Target, the protein component of ribonuclease P from an unclassified Verrucomicrobiota bacterium: MIGDPGAVESRGSAARPDIGLPRARRLTRTSGFQEAYGQGRKFVGRYMVLFLRNGPDAALRLGVVTSRKVGGAVARNRARRRIREVFRHARPDLTGAEDVVLVARAARREPSLDELRADFLALADRAGLRSATP

Starting nanobody: QVQLVESGGGLVQPRGSLRLSCAASGFTFSDYVMSWYRQAPGKEREMVSTILFDGSIINYSDSVKGRFTISRDNAKNTVYLHMNSLKPEDTAVYYCNAEYGGDNPWGQGTQVTVSS

Predicted complex (target, then binder):
């Protein structure tokens, strides 16, 4: 049996949240980004901009784009990885099937993961991606 | 006081050109995502174009792609919409919009009329 180094799921009455971001959960085609931008459903945060993409193939996928002002290739790759980390941990609690494009903003200092998470969750609430819990 | 003031609207013949301007004051313009929207009589307001703070991402609705160009001049706190090859269906009130965080001010609009 070849699998993750973690233990095999063996018991418990509830499944663990699936926080994976495999290729099927990624929006990678240029046309998908252009559709998100063109549909005009944007939400502007402190550290990122969130665009929603609706379509028959939408599957709550993530596309990540960086502003050119973020820096060179190393800085941009780090910004993408940190945003992906925030999204994949939040994804099990998101609702609906619309795809999400997140555009990372340049900042004077690098925000913490907690700051990025708070920013994303506020955007997700404004976008209707999270159910209110009374 | 936060303000967005559109100008440059007017009456133009089909296939003509027009440039809209939106002058912004009362906020740090370079932090805001800027958009143009339009609303024709009896229709809902629709996005025309959006330009992000550094100008690196620009988007257009399908109905205006190839004909309209959005730009911004952060030194002048101004966003522009250059409209070419105008059609009667472009007739609408055009609104400037800015967004940063939860802040989402709108201008009062400028009328564009494309005569037949």
């Amino acid at each position: 049996m070849i699998g993750d180094p973690g233990a095999v799921e063996s018991r418990g009455s509830a499944a663990r949240p699936d926080i994976g971001l495999p290729r099927a959960r990624r929006l990678t085609r240029t046309s998908g980004f252009q559709e998100a931008y063109g549909q005009g459903r944007k939400f502007v945060g402190r550290y990122m901009v969130l665009f929603l993409r609706n379509g028959p193939d939408a599957a709550l996928r993530l596309g990540v784009v960086t502003s050119r002002k973020v820096g060179g290739a190393v800085a941009r790759n780090r910004a993408r990885r940190r945003i992906r980390e925030v999204f994949r941990h939040a994804r099990p609690d998101l609702t609906g099937a619309e795809d999400v494009v997140l555009v990372a903003r340049a900042a004077r200092r690098e925000p913490s993961l907690d700051e990025l998470r708070a920013d994303f969750l506020a955007l997700a609430d404004r976008a209707g991606l999270r159910s209110a819990t009374p | 006081q936060v303000q967005l003031v559109e100008s440059g609207g007017g009456l133009v013949q089909p296939r003509g050109s027009l440039r809209l301007s939106c002058a912004a004051s009362g906020f740090t313009f370079s932090d805001y995502v800027m958009s143009w929207y339009r609303q024709a009589p009896g229709k809902e307001r629709e996005m025309v174009s959006t330009i992000l703070f550094d100008g690196s991402i620009i988007n257009y609705s399908d109905s205006v792609k190839g004909r309209f160009t959005i730009s911004r001049d952060n030194a002048k706190n101004t966003v522009y919409l250059h409209m070419n090859s105008l059609k009667p269906e472009d007739t609408a009130v055009y609104y400037c919009n800015a967004e940063y965080g939860g802040d989402n001010p709108w201008g009062q609009g400028t009328q564009v009329t494309v005569s037949s």

The site spans the target's strand residues Lys42, Val44, Val49 and Val103, helical Tyr37 and Lys69, and loops bearing Arg46, Ser67 and Arg105, so it mixes hydrophobic surface with positive charge. The nanobody meets it with all three CDRs. Numbering is sequential along each chain, with no antibody scheme applied. Every structure and binding effect here is computed, so however reasonable it looks, it remains an unmeasured prediction.

Each variant is compared with the parent, the best design so far. Mutated residues belong to the nanobody, and the partners they touch belong to the target.

The first variant is Y100L, in CDR3, where Tyr100 rests against the target's Arg46 and Arg105. The mutation is computed to be strongly unfavorable. No reliable binding pose emerges, so there are no new contacts to inspect. Branched leucine may fit poorly between arginines that accommodate a flat ring.

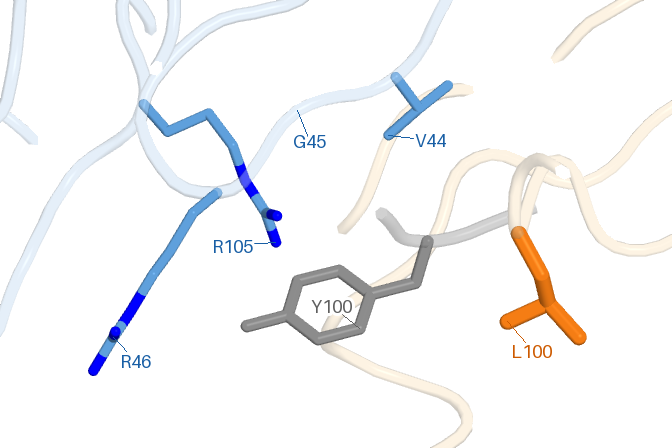
Y100L overlaid on the parent's pose near Arg46 and Arg105, with the old side chain gray, the new one orange and target residues blue. These views use one predicted model apiece and draw its polar contacts as dashes; only those that persist from model to model count as bonds in the text.

T50I alters a CDR2 threonine that lies against Lys42. The calculation finds it essentially neutral, and the parent stays. Ile50 keeps Lys42 and reaches Phe51, while the nanobody's Asp31 gains a salt bridge to Arg105 and its Asn59 loses a hydrogen bond to the backbone of the target's Tyr37. The gains and the loss may cancel.

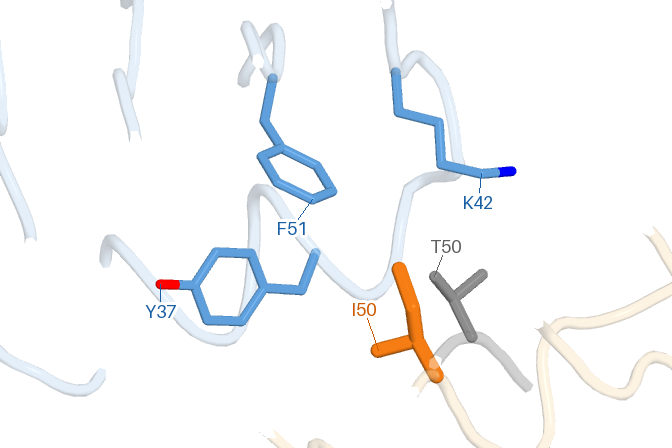
T50I beside the target's Tyr37, Lys42 and Phe51.

Next comes L52F+D54E+S56A+E99V. In CDR2, Leu52 contacts Val49 and Val103, Asp54 hydrogen-bonds to Ser67 and leans on Lys69, and Ser56 grazes Ser67 and Arg68. In CDR3, Glu99 forms salt bridges with Lys42 and Arg126 and a hydrogen bond to the Val44 backbone. The set is heavily disfavored by the calculation, which cannot place the nanobody with confidence. Removing Glu99's charge is a plausible cause, but the four effects cannot be separated.

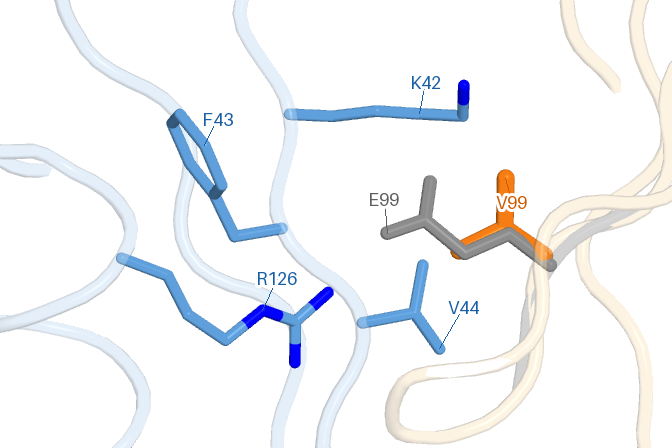
E99V overlaid on the parent's pose, with the target's Lys42, Val44 and Arg126.

D54N changes only the aspartate next to Ser67 and Lys69. It is computed to be very unfavorable, leaving no dependable pose. Asparagine has nearly the same shape and can still hydrogen-bond, so the likely loss is the negative charge beside the target's Arg68 and Lys69.

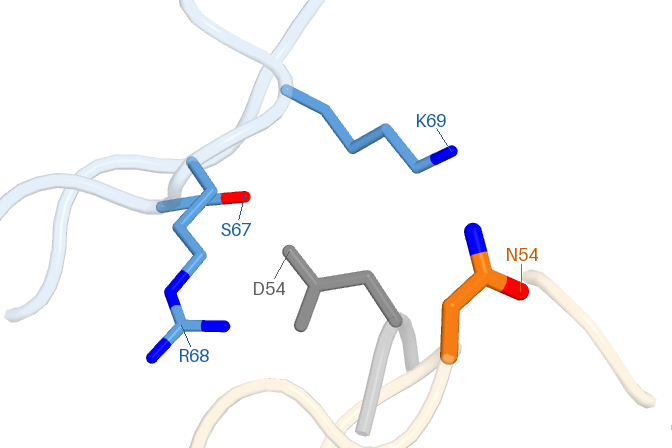
D54N overlaid on the parent's pose, with the target's Ser67, Arg68 and Lys69.

In F53L+I57D+N97D+Y100P, the residues replaced are Phe53, which lies on Val49 and Arg105; Ile57, on the target's Tyr37 and Val103; Asn97, just within reach of Lys42; and Tyr100, on Arg46 and Arg105. The calculation strongly disfavors the combination and gives no trustworthy complex. Aspartate would bring charge to a hydrophobic patch and proline would constrain CDR3, though neither is tested alone.

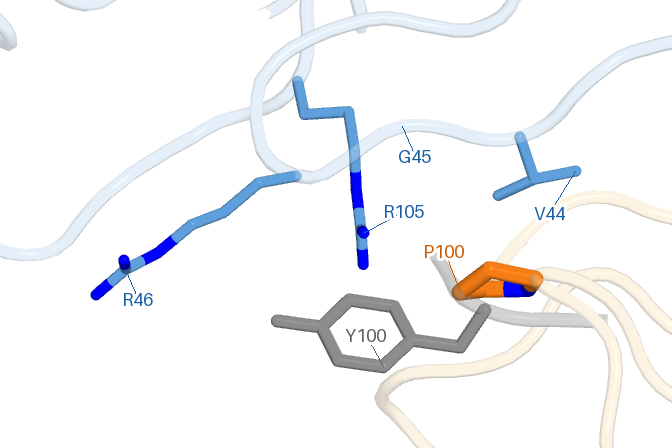
Y100P overlaid on the parent's pose, with the target's Val44, Arg46 and Arg105.

Y100G removes the side chain that contacts Arg46 and Arg105 altogether. This is computed to be favorable, and the variant becomes the parent. The Gly100 backbone hydrogen-bonds to Arg105. Elsewhere, the nanobody's Asp31 pairs with Lys69, its Asp54 pairs with Arg68 and its own Tyr37 hydrogen-bonds to Lys42, although Glu99 loses Arg126. Glycine may let the loop settle in a way that neither tyrosine nor leucine permits.

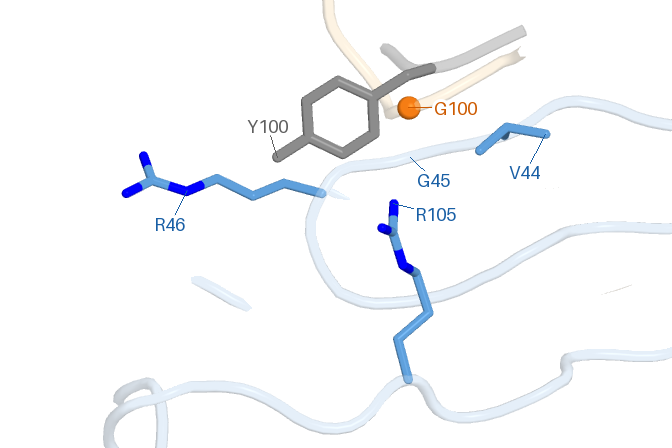
Y100G beside the target's Val44, Arg46 and Arg105.

D31L+S35F+T50D+G100S touches all three CDRs. Asp31 has the salt bridge to Lys69 and a backbone hydrogen bond to Arg105, Ser35 hydrogen-bonds to Lys42, Thr50 lies against that lysine, and Gly100 bonds to Arg105. The result is computed to be severely unfavorable, with the binding mode unresolved. Trading polar partners of basic residues for hydrophobic groups could be responsible, as could the other two changes.

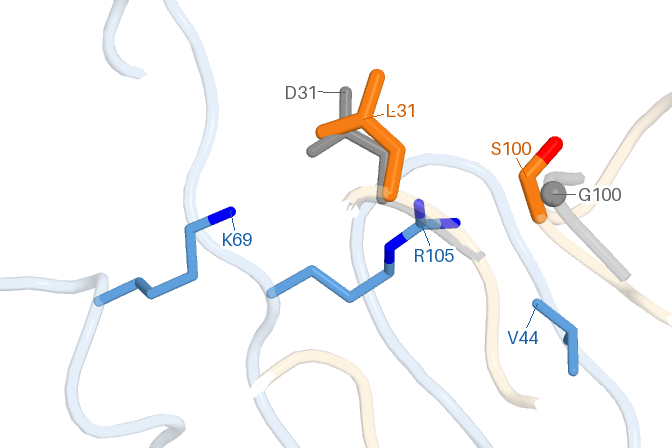
D31L and G100S overlaid on the parent's pose, with the target's Val44, Lys69 and Arg105.

G101K adds a long, positive side chain where CDR3's Gly101 only brushes Val44, Gly45 and Arg105. The calculation disfavors it. Lys101 ends up near Arg105, suggesting repulsion between like charges. The nanobody's Asp31 also switches from Lys69 to Arg105, and its Asp54 loses the salt bridge to Arg68.

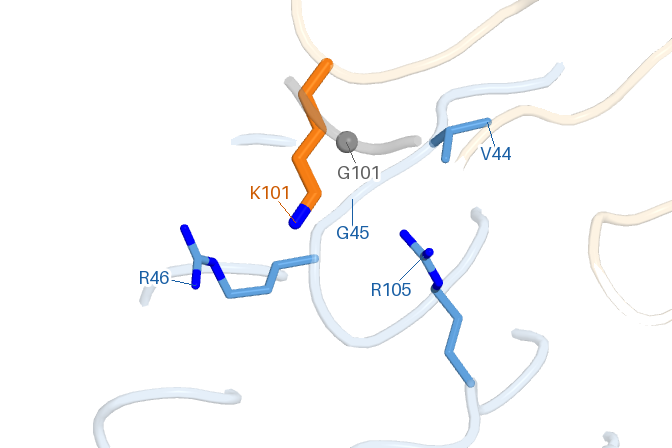
G101K with the target's Val44, Gly45, Arg46 and Arg105.

S30G+F53H pairs a CDR1 serine at the fringe of Lys69 with the phenylalanine on Val49 and Arg105. The pair is computed to be unfavorable. The Gly30 backbone hydrogen-bonds to Lys69, and His53 bonds to Ser67 and keeps Arg105, but no longer covers Val49. Asp31's salt bridge to Lys69 also disappears. The new hydrogen bonds may not repay these losses, though the cost cannot be assigned to either mutation.

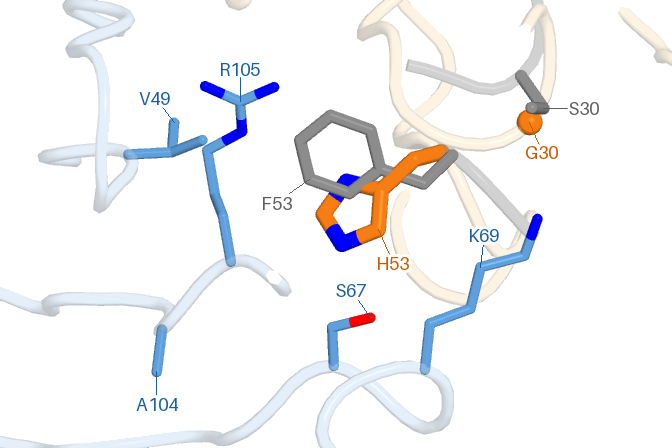
S30G and F53H with the target's Val49, Ser67, Lys69 and Arg105.

T50L+S56A+I57V+G101K replaces Thr50 on Lys42, Ser56 at the edge of Arg68, Ile57 on the target's Tyr37 and Val103, and Gly101 near Val44 and Arg105. The combination is favored by the calculation, and all four mutations pass into the new parent. Leu50 contacts both Lys42 and Phe51, Val57 keeps isoleucine's partners, and Ala56 skims residues 65 to 67 of the target. Lys101 now lies against Arg46, and the nanobody's framework Met47 meets Gly38.

Better hydrophobic packing may contribute, but no mutation can take the credit, and isoleucine at 50 reached Phe51 without a computed benefit. G101K was disfavored alone, so either its setting has changed its effect or the others outweigh it.

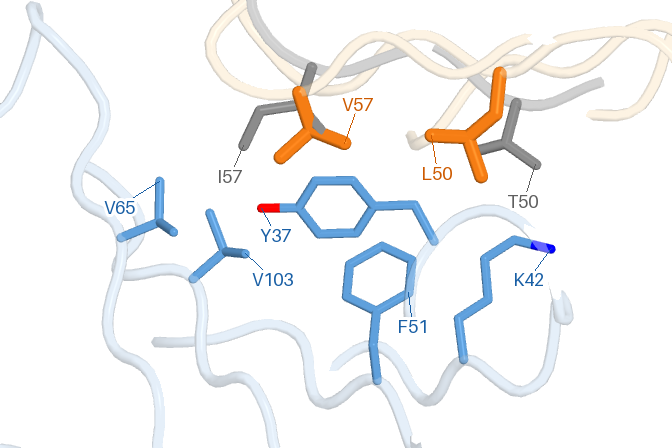
T50L and I57V with the target's Tyr37, Lys42, Phe51 and Val103.

N59R lengthens a CDR2 residue that hydrogen-bonds to both the side chain and backbone of Gln34 and rests on the target's Tyr37. It is strongly disfavored by the calculation. Arg59 keeps the backbone bond and Tyr37 and reaches Gly38, but the bond to the Gln34 side chain is gone. The nanobody's Leu52 also loses Val49 and its Phe53 loses Val103, suggesting that the larger residue displaces CDR2 from the strands.

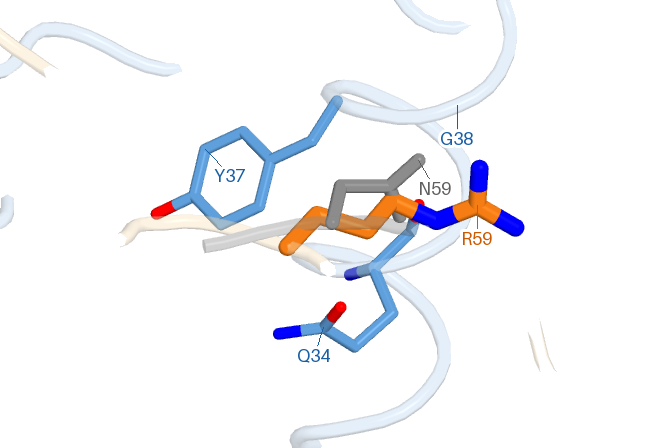
N59R with the target's Gln34, Tyr37 and Gly38.

I58Y changes the neighboring isoleucine, whose backbone hydrogen-bonds to Gln34. The computed effect is large and unfavorable. Tyr58 makes no lasting contact with the target, and the nanobody loses the Asp31 salt bridge to Arg105, the Phe53 contact with Val103 and the Asp54 bond to Ser67. The bulky ring probably acts indirectly, by shifting the loop.

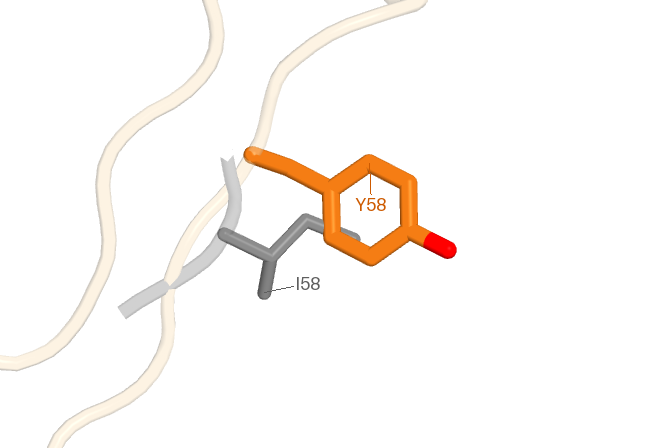
I58Y, with no target residue near enough to be drawn.

L52V shortens a side chain that now touches Val49, Phe51 and Val103. The calculation favors it, making this the parent. Val52 retains only Phe51, while the nanobody's Val33 picks up Val49. Hydrogen bonds from Asp54 to Ser67 and Arg68, and from Ile58 to Gln34, drop out. The smaller residue may let its neighbors nest more closely, but the contacts alone do not explain the gain.

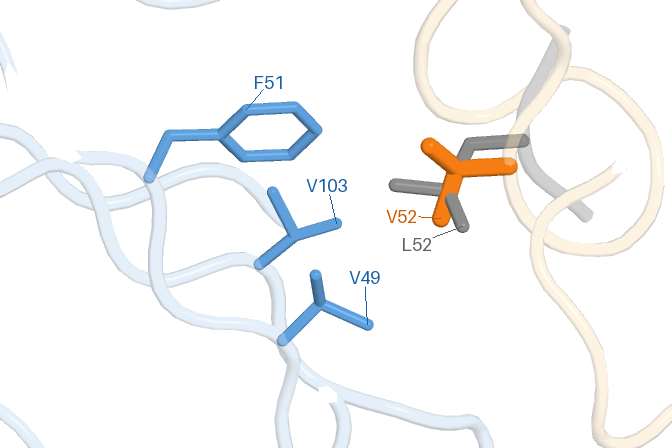
L52V with the target's Val49, Phe51 and Val103.

F53L, this time alone, replaces the ring spanning Val49, Val103 and Arg105. It is computed to be unfavorable. Leu53 holds on to Arg105 but reaches neither valine. Histidine also lost Val49, so this position seems to need a large, mostly hydrophobic ring.

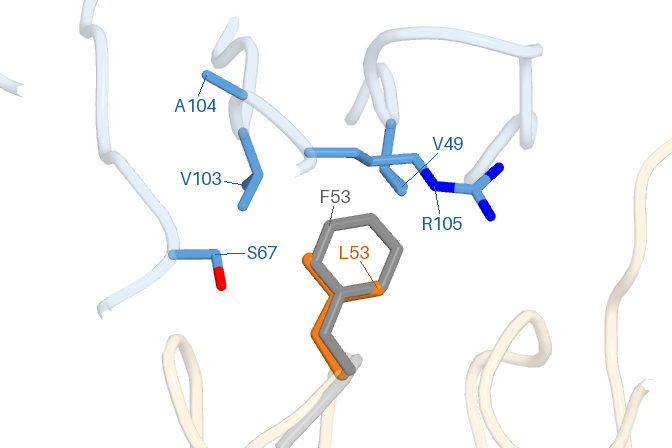
F53L with the target's Val49, Val103 and Arg105.

G100D introduces an acid where Gly100 now makes only glancing contact with Val44 and Arg126. The mutation is disfavored by the calculation. Asp100 does form a salt bridge with Arg105, but the nanobody's Val33 loses Val49. Glycine's flexibility or small size may be worth more here than the added charge pair.

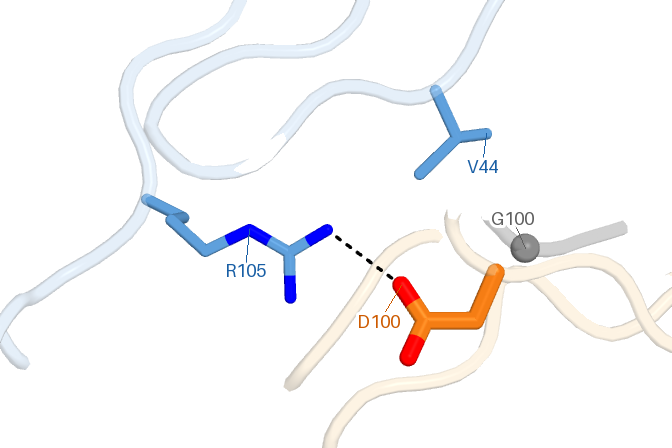
G100D with the target's Val44 and Arg105.

F53Y+A56V adds a hydroxyl to the ring on Val49, Val103 and Arg105, and enlarges an alanine that now rests on Ser67. Together they are computed to be favorable, and both are carried forward. Tyr53 keeps the ring's partners and adds Ala104, while Val56 stays on Ser67. Fuller coverage of the surface is a reasonable explanation, though either mutation could supply the gain.

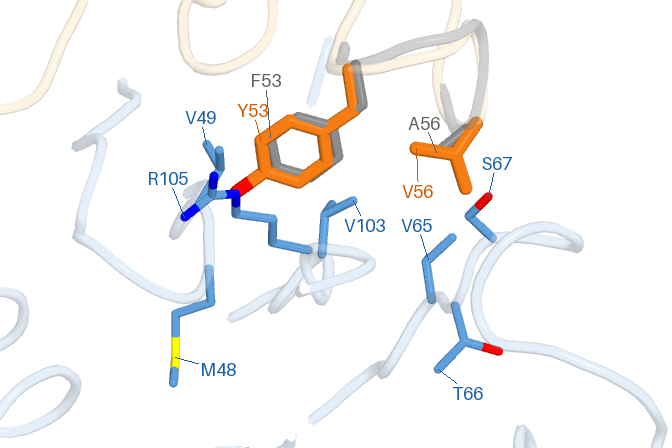
F53Y and A56V with the target's Val49, Ser67, Val103 and Arg105.

V52G+D54E+V57L+N59R falls entirely within CDR2. Val52 touches Phe51, Asp54 again bonds to Ser67 beside Lys69, Val57 covers the target's Tyr37 and Val103, and Asn59 bonds to Gln34. The calculation disfavors this set by a wide margin and finds no convincing pose. N59R was very costly alone and may be enough to account for that, so little can be concluded about the others.

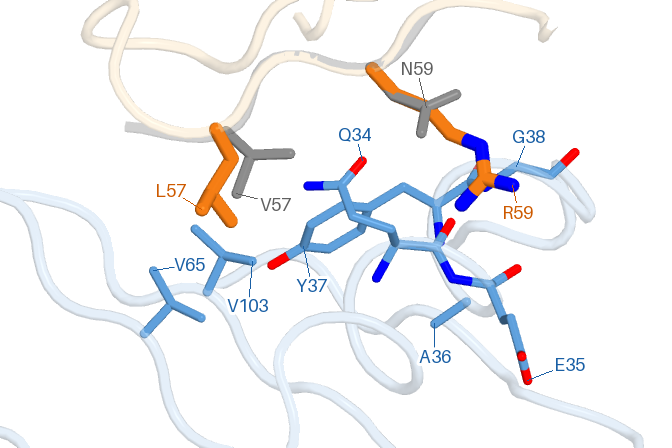
V57L and N59R overlaid on the parent's pose, with the target's Gln34, Tyr37, Gly38 and Val103.

The best design overall carries T50L+L52V+F53Y+S56V+I57V+Y100G+G101K. It is predicted to bind far better than the starting nanobody, and its interface is modelled with confidence.

Its sequence: QVQLVESGGGLVQPRGSLRLSCAASGFTFSDYVMSWYRQAPGKEREMVSLIVYDGVVINYSDSVKGRFTISRDNAKNTVYLHMNSLKPEDTAVYYCNAEGKGDNPWGQGTQVTVSS

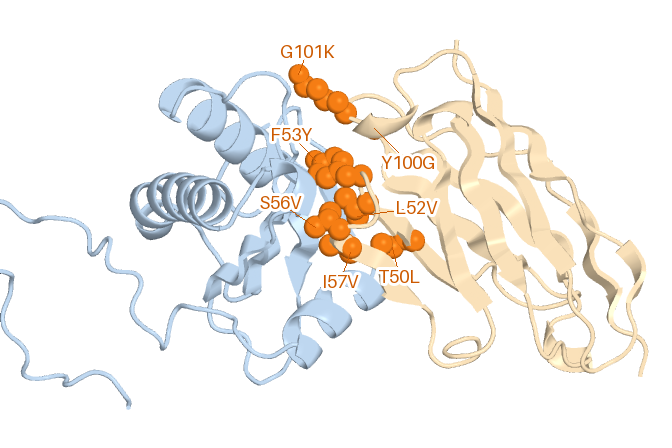
The whole complex, with the target pale blue, the nanobody pale orange and the side chains that differ from the start as orange spheres.

Against this target, the predictions favor a hydrophobic center built mainly from CDR2. The nanobody's position 53 prefers a large aromatic ring across Val49, Val103 and Arg105. Leucine at 50 and a compact valine at 52 meet Phe51, while valines at 33, 56 and 57 cover Val44 and Val49, Ser67, and the target's Tyr37 and Val103, respectively. Of these aliphatic choices, only Val52 shows a computed gain in isolation.

Around that center, the predictions favor acids facing the target's basic residues: the nanobody's Asp54 by Lys69, Asp31 by Arg105 and Glu99 by Lys42, with the most direct evidence for Asp54. They also favor a short hydrogen-bonding asparagine at 59 against Gln34, and glycine at 100. They argue against neutralizing Asp54, shrinking the ring at 53, adding bulk at 58 or 59, and placing a positive charge close to Arg105. Even a new salt bridge, as at position 100, can accompany weaker predicted binding, so each contact has to be weighed against what changes around it.